# Redesigning a minibinder against an OsmC family peroxiredoxin

The target was an OsmC family peroxiredoxin from a Thorarchaeota archaeon, possibly one domain of the full protein. Its binding site lay mainly on helices, where hydrophobic and aromatic side chains sat among lysines and an arginine.

Target sequence: MGQNLNIRSVRDRFGERFSKRALARCGPILFSAWIQSRNVVNHLSEDSQNFDVRLTWTGGKSGDVKVKHKSTIKIGTPPGFKGEDKFHSPEDLFVASATACYMSGFVEFTKKMHISFKSFECDSTVKLESVGRSYEITRIDMKARVVVESESLKGKIERALELAAKYCFVGNSMKCPITHKIEVVVE

Starting binder, 64 residues: SVAEDFTPEELEELKSMPFDEASKVVARRAKELGENGVDPFFKGHPDEDLLVIAESFTDWLVLQ

Folding the sequences together gives this model.
Amino acid sequence: MGQNLNIRSVRDRFGERFSKRALARCGPILFSAWIQSRNVVNHLSEDSQNFDVRLTWTGGKSGDVKVKHKSTIKIGTPPGFKGEDKFHSPEDLFVASATACYMSGFVEFTKKMHISFKSFECDSTVKLESVGRSYEITRIDMKARVVVESESLKGKIERALELAAKYCFVGNSMKCPITHKIEVVVE
Amino acid sequence: SVAEDFTPEELEELKSMPFDEASKVVARRAKELGENGVDPFFKGHPDEDLLVIAESFTDWLVLQ
């Protein structure tokens, strides 16, 4: 029985004040159950989310993608389909979304692991190929480079990058395989 | 982060434990936080991944 004699005093929902010693005798299991009951409603609200965008055609093969309160993303056709090379193609956005998810996951894992890094960069390539009578994106290759302050961080940062790749929700929703190459450098 | 989910007294107890024992306590807490919705980040991770996170946190804690 793991009682924590130094647990801070907590007022309870049983109508009386718990002392630190009474709470310690209840142990972590009772304290965890009290926390669970407080947060059940919030958990259910986070099981599903919608993300809305609006595209407005702006002429030719171009359009504006808008998300509330965010800058406009200007869309165009890639040069390989006779588009002009100054707007973002759907392929650019496809690989950009997976790359951004990878970075965001990595940052969150480093926070949970309580480790730091100096910089993160990721160069990604998306391959569009003729498949049958159509075109498909057949692969994404990601190359991440992370700079850390000391050698002791390299292994942990490599683990964070592996976890970020494994749990990249956007990448995991894509049909094509995604490869991740990583480089962690001390500077 | 995981540090915010422990009281100061619990953190001191973790520092006094063997590293492997402390890491398992941290991993178990992270799993509970994910399952009860307090920290959805931890939801659905297999135990080996939670342990990787917990060991890194424990390394940081004992160096403080």

The binder met this site through its third helix and the loop before it. All structures and outcomes here were computed, not measured. Each trial changed the incumbent, the best design up to that point, and was compared with it.

## Trial 1: F41V

Binder F41, in the loop, rested against target E108, F109 and K112. Carrying F41V, the modelled complex appeared far less stable than the incumbent. No reliable binding arrangement emerged, perhaps because valine could not replace the ring's broad, flat surface.

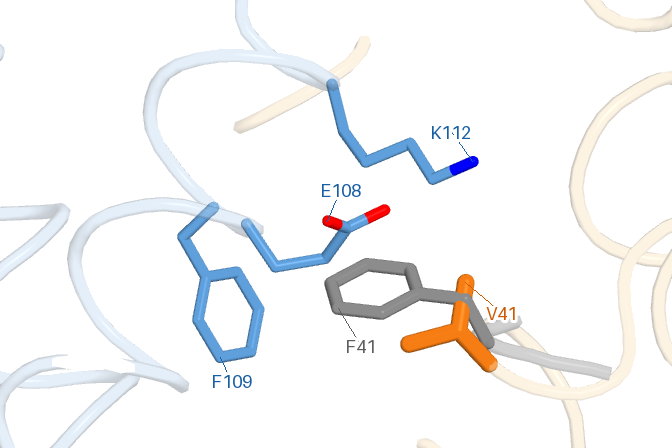
F41V overlaid on the incumbent's pose by target E108, F109 and K112, with the old side chain gray, the new one orange and target residues blue. Here and below, any dashes link polar atoms that lie close in one sampled model; the text counts only contacts that most of the models share.

## Trial 2: E13R

Binder E13, in helix 1, had no consistent contact with the target. The predicted effect of E13R on binding was essentially nil. The binder shifted, but arginine found no lasting partner either, so charge here seemed unimportant.

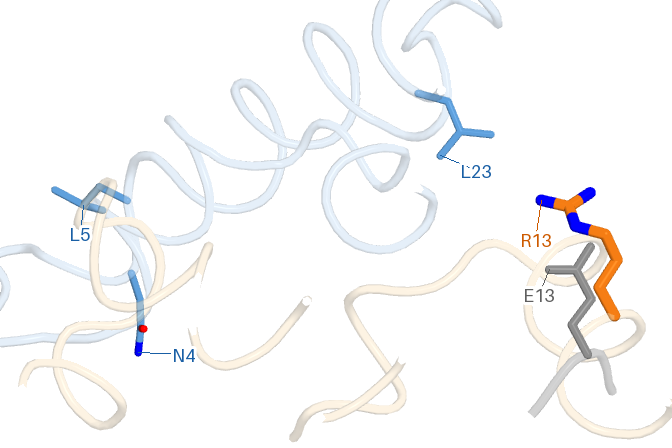
E13R near target N4, L5 and L23.

## Trial 3: E13P

The same unengaged glutamate became proline. In the E13P variant, the binder's predicted hold on the target was about unchanged. Proline stayed off the interface, while the pose moved and binder D5 formed a salt bridge with target K112, to no evident benefit.

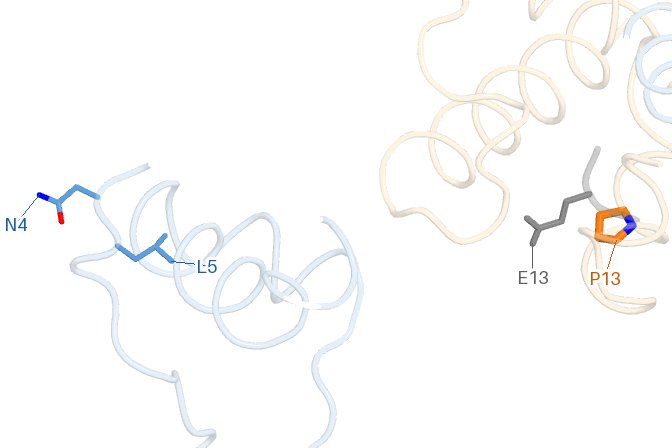
E13P near target N4 and L5.

## Trial 4: E13R and F42L

E13R was paired with a change to binder F42, a loop residue lying against target K112. Together they yielded a far looser predicted binder, which could not be placed reliably. Since E13R alone had been neutral, F42L was the likely cause. An aromatic face may have suited the lysine's long side chain better than leucine did.

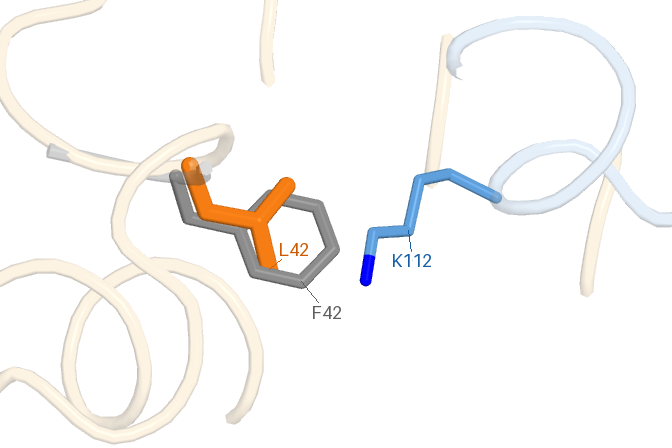
F42L overlaid on the incumbent's pose beside target K112.

## Trial 5: S56D

Binder S56, in helix 3, touched target M113 and hydrogen-bonded to its backbone. With S56D, the computed complex appeared much less stable, and its arrangement was uncertain. Aspartate normally cannot donate a hydrogen bond as serine does, and its charge may have been costly so close to methionine.

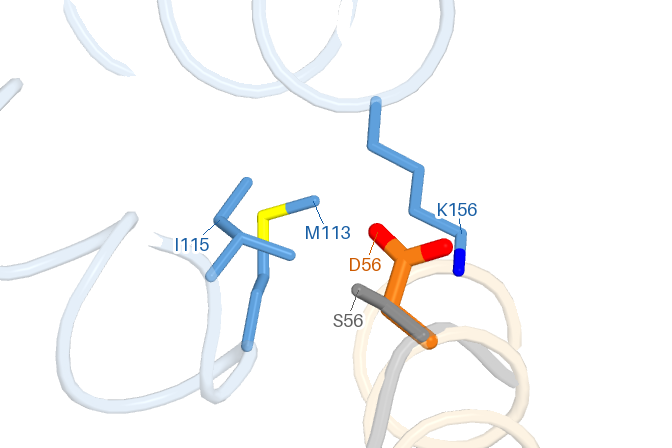
S56D overlaid on the incumbent's pose among target M113, I115 and K156.

## Trial 6: V52E

Binder V52, in helix 3, leaned on target R159. The predicted effect of V52E was unfavorable. Glutamate kept that contact and added a salt bridge to R159, while a shift brought binder S56 against target K156. These contacts did not explain the loss, though stripping water from the new charge may have cost more than the bridge returned.

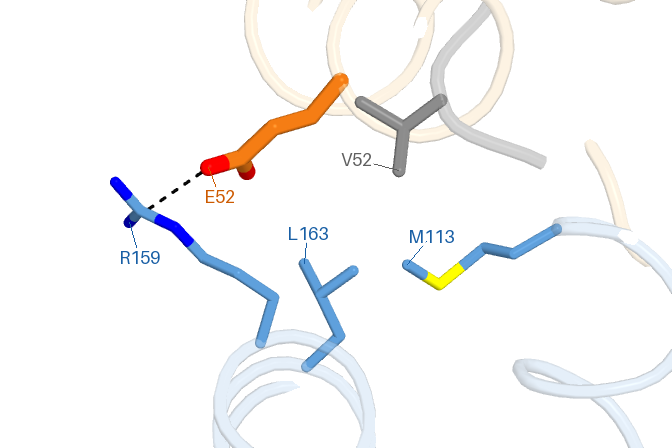
V52E with target M113, R159 and L163.

## Trial 7: E13L and F41H

Leucine replaced the unengaged binder E13, and histidine replaced F41 beside target E108, F109 and K112. This variant's predicted hold was far weaker, with no dependable pose. Neither change was tested alone, but position 13 had tolerated other residues, so suspicion fell on F41H. Like valine, histidine offered less hydrophobic surface than phenylalanine.

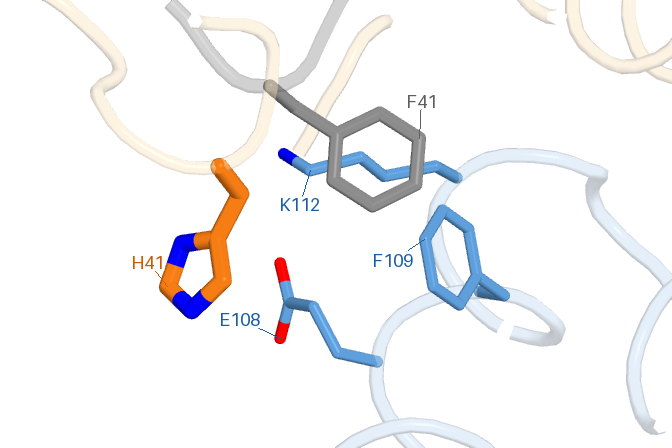
F41H with target E108, F109 and K112.

## Trial 8: E9K and F42I

Binder E9, in helix 1, lacked a regular partner, whereas F42 lay along target K112. E9K and F42I together gave a much looser predicted binder whose placement was unresolved. The resemblance to F42L suggested that losing the ring mattered, although E9K could have contributed.

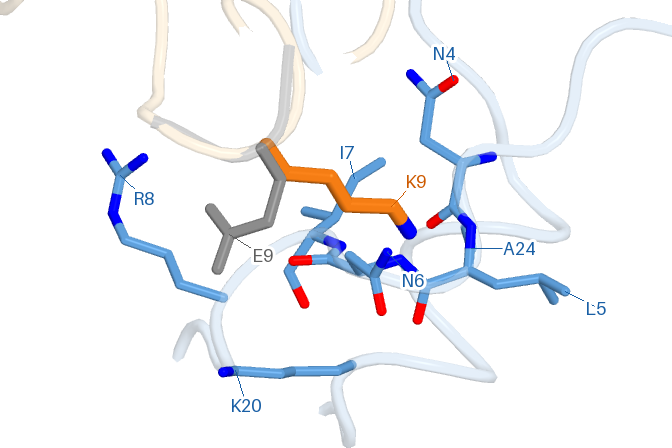
E9K overlaid on the incumbent's pose near target N4, R8 and K20.

## Trial 9: S56R

Arginine replaced the binder serine that bonded to the backbone of target M113. Carrying S56R, the modelled complex appeared far less stable and had no trustworthy arrangement. With both charges now disfavored, position 56 seemed to need a small, neutral side chain.

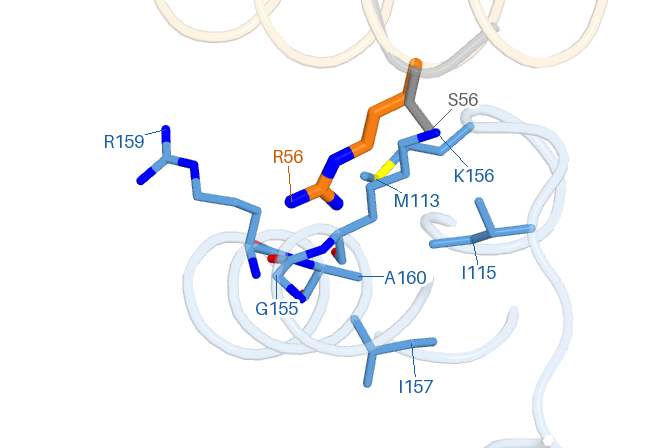
S56R overlaid on the incumbent's pose near target M113, K156 and R159.

## Trial 10: S1D and P46D

Binder S1, at the N terminus, grazed target K111 and H114, and P46, in the loop, only brushed target K166 and Y167. The predicted effect of S1D with P46D was strongly favorable, and the variant became the incumbent.

In the adjusted pose, D1 hydrogen-bonded to H114. D46 formed a salt bridge with K166 and a backbone hydrogen bond to Y167. Marginal contacts had become specific polar ones, which plausibly explained the gain, but this trial could not divide the credit.

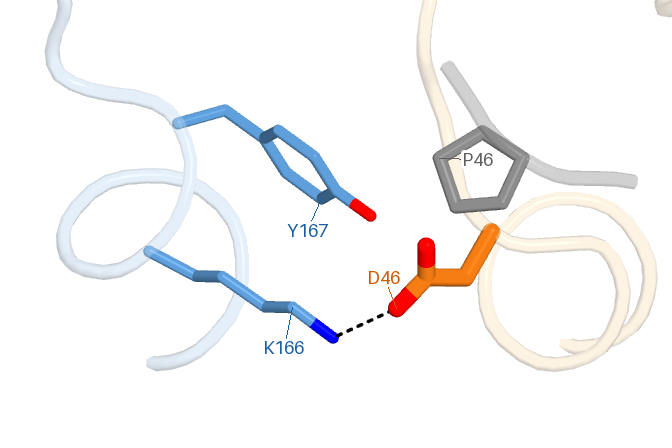
P46D with target K166 and Y167.

## Trial 11: H45M

Binder H45, in the loop, sat against target F109 and Y167. In the H45M variant, the predicted hold was stronger, so M45 was carried forward alongside D1 and D46. The pose shifted, but methionine touched the same aromatic residues. Its flexible, nonpolar side chain probably fitted their rings better than polar histidine had.

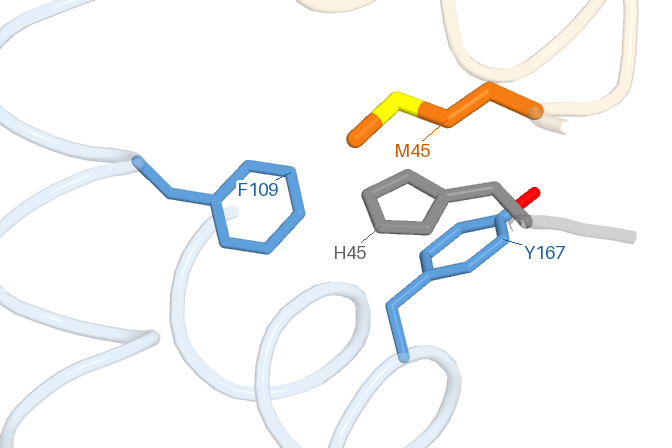
H45M with target F109 and Y167.

## Trial 12: E32Y

Binder E32, in helix 2, made no persistent target contact. E32Y yielded a binder predicted to be roughly equivalent to the incumbent. After a shift, tyrosine lay against target W34 and I35 and hydrogen-bonded to the W34 backbone. These contacts outside the main site apparently added little.

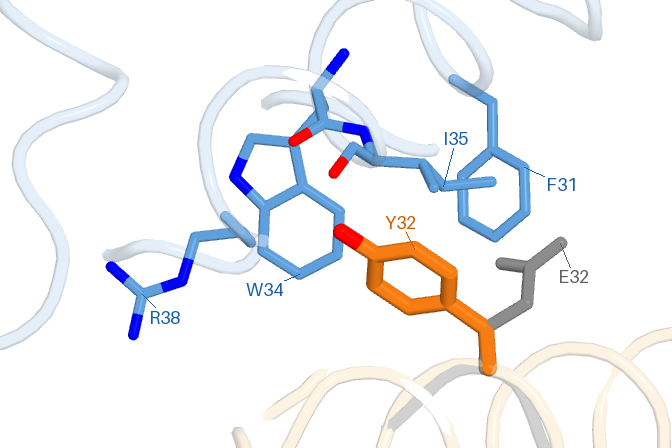
E32Y with target F31, W34, I35 and R38.

## Trial 13: D49I

Binder D49, in helix 3, nestled against target L163, K166 and Y167, with a salt bridge to K166 and a hydrogen bond to Y167. With D49I, the computed complex appeared far less stable.

Isoleucine still touched L163 and Y167 but could make neither polar interaction. As the binder moved, its D46 also lost its bonds to K166 and Y167. D49 therefore seemed to support a polar network that hydrophobic contact could not replace.

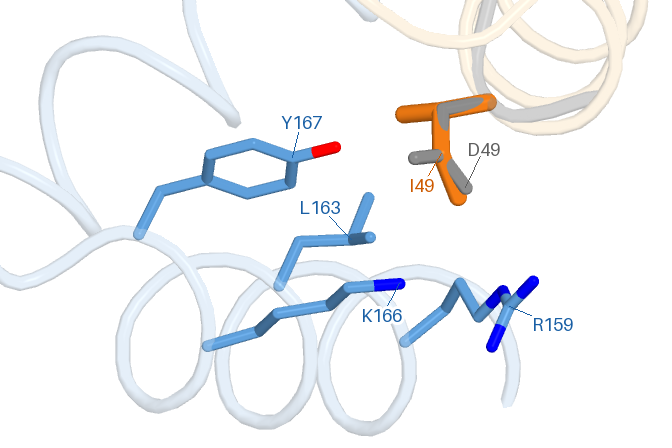
D49I with target R159, L163, K166 and Y167.

## Trial 14: R28K and E32T

Neither binder R28 nor E32, both in helix 2, engaged the target consistently. The predicted effect of R28K with E32T was negligible. In a shifted pose, K28 reached target E16 while T32 remained free, again suggesting that this helix had little influence.

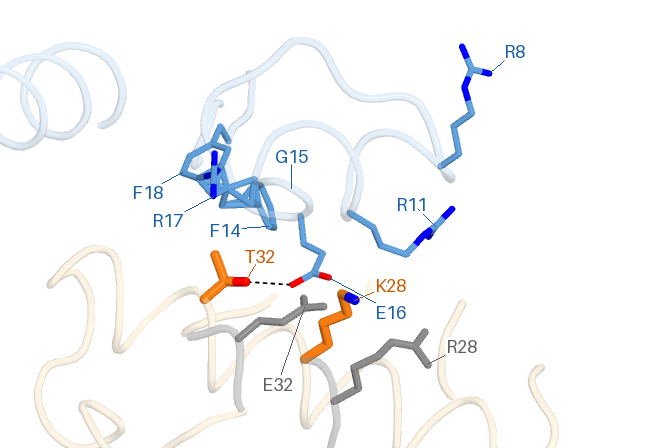
R28K and E32T near target F14, E16 and R17.

## Trial 15: E10D

Binder E10, in helix 1, had no regular target partner. In the E10D variant, the predicted hold was essentially unchanged. Although the pose moved, aspartate kept the same charge and likewise stayed clear of the target, which probably explained the tie.

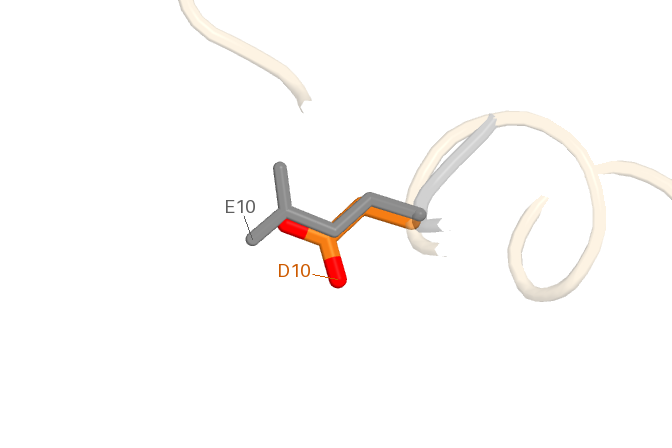
E10D, with no target residue close enough to be drawn.

## Trial 16: S16E and P40R

Binder S16, in helix 1, and P40, in the loop, both lacked lasting target contacts. S16E with P40R produced a predicted binder on a par with the incumbent.

The new glutamate stayed unengaged. With a shift, binder R40 and F41 met target F169, and binder I53 reached target L163. Binder D39 also came close to the like-charged target E108, a repulsion that may have offset the added packing.

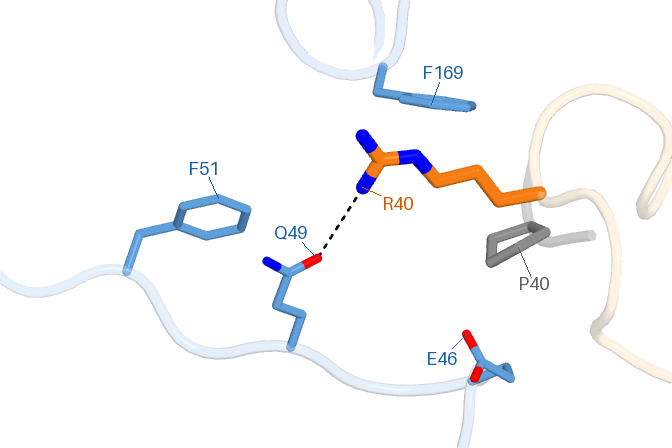
P40R with target E46, Q49, F51 and F169.

## Trial 17: D1S and R29K

Binder D1, hydrogen-bonded to target H114, reverted to serine, and the unengaged R29 in helix 2 became lysine. The modelled complex appeared about as stable as the incumbent, which was retained.

The pose shifted, S1 only skimmed target K111 and H114, and K29 found no partner. Unless R29K compensated, the D1 bond was dispensable, pointing to P46D as the main source of the gain in trial 10.

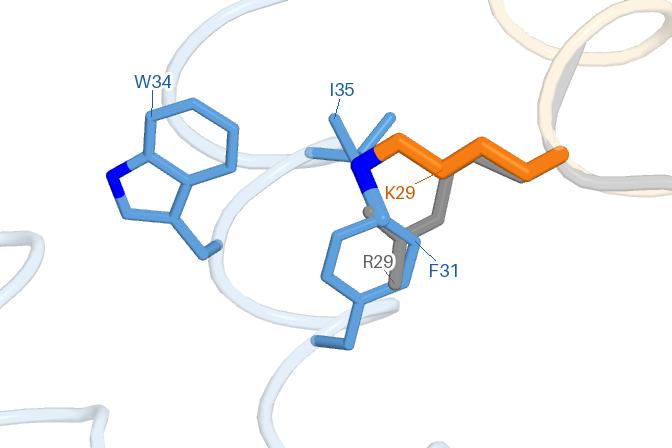
R29K near target F31, W34 and I35.

## Trial 18: S56R and F57L

In the incumbent's helix 3, S56 touched target M113 and K156 and bonded to the M113 backbone, while F57 rested on target H114. The predicted effect of S56R with F57L was strongly unfavorable.

The binder adopted a different pose. L57 still met H114, and R56 still touched M113 and K156, but the backbone bond was gone and arginine's positive charge sat near that of K156. S56R alone had been very damaging in the starting design, so it probably accounted for much of this loss.

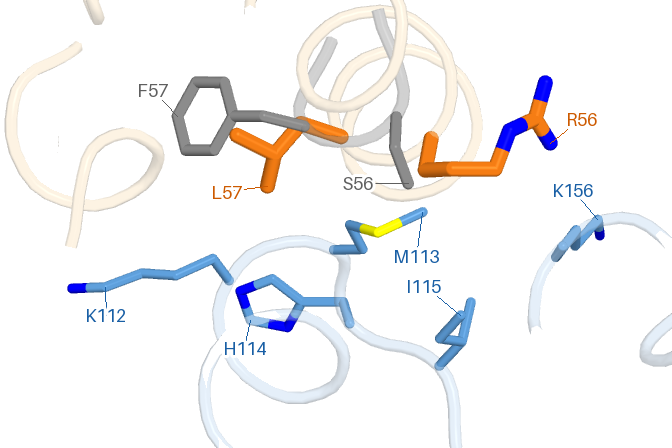
S56R and F57L with target K112, M113, H114, I115 and K156.

## The resulting design

The best design was the incumbent from trial 11, carrying S1D, H45M and P46D. It was predicted to bind far better than the starting design, with a confidently modelled interface.

Final sequence: DVAEDFTPEELEELKSMPFDEASKVVARRAKELGENGVDPFFKGMDDEDLLVIAESFTDWLVLQ

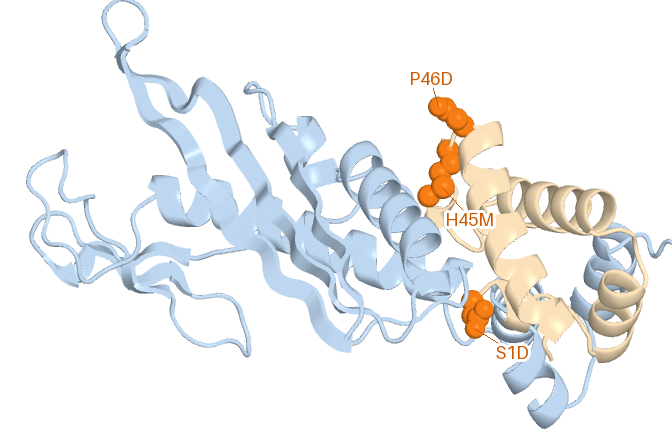
The final complex, with the target pale blue, the binder pale orange and the side chains changed from the start as orange spheres.

## What this target wants from a binder

The predictions favored hydrophobic side chains in the binder's loop: phenylalanine at 41 against target E108, F109 and K112, probably phenylalanine at 42 against K112, and methionine at 45 against F109 and Y167. They also favored aspartates at 46 and 49, bonding to target K166 and Y167. In helix 3, valine was preferred to glutamate at 52, and a small, neutral serine suited position 56 beside the M113 backbone.

Other contacts in the final model were never tested alone. Binder D39, K43 and D59 formed salt bridges with target K112, D47 and K156, respectively. Binder I53 lay against target F109, K112 and M113, binder F57 and W60 against H114, and binder T7 against F14.

The predictions argued against shrinking the loop's phenylalanines, putting either charge at 56, or trading D49's polar bonds for hydrophobic bulk. Changes in helices 1 and 2 offered no evident gain, and an extra contact, even a salt bridge, did not by itself make a better predicted binder.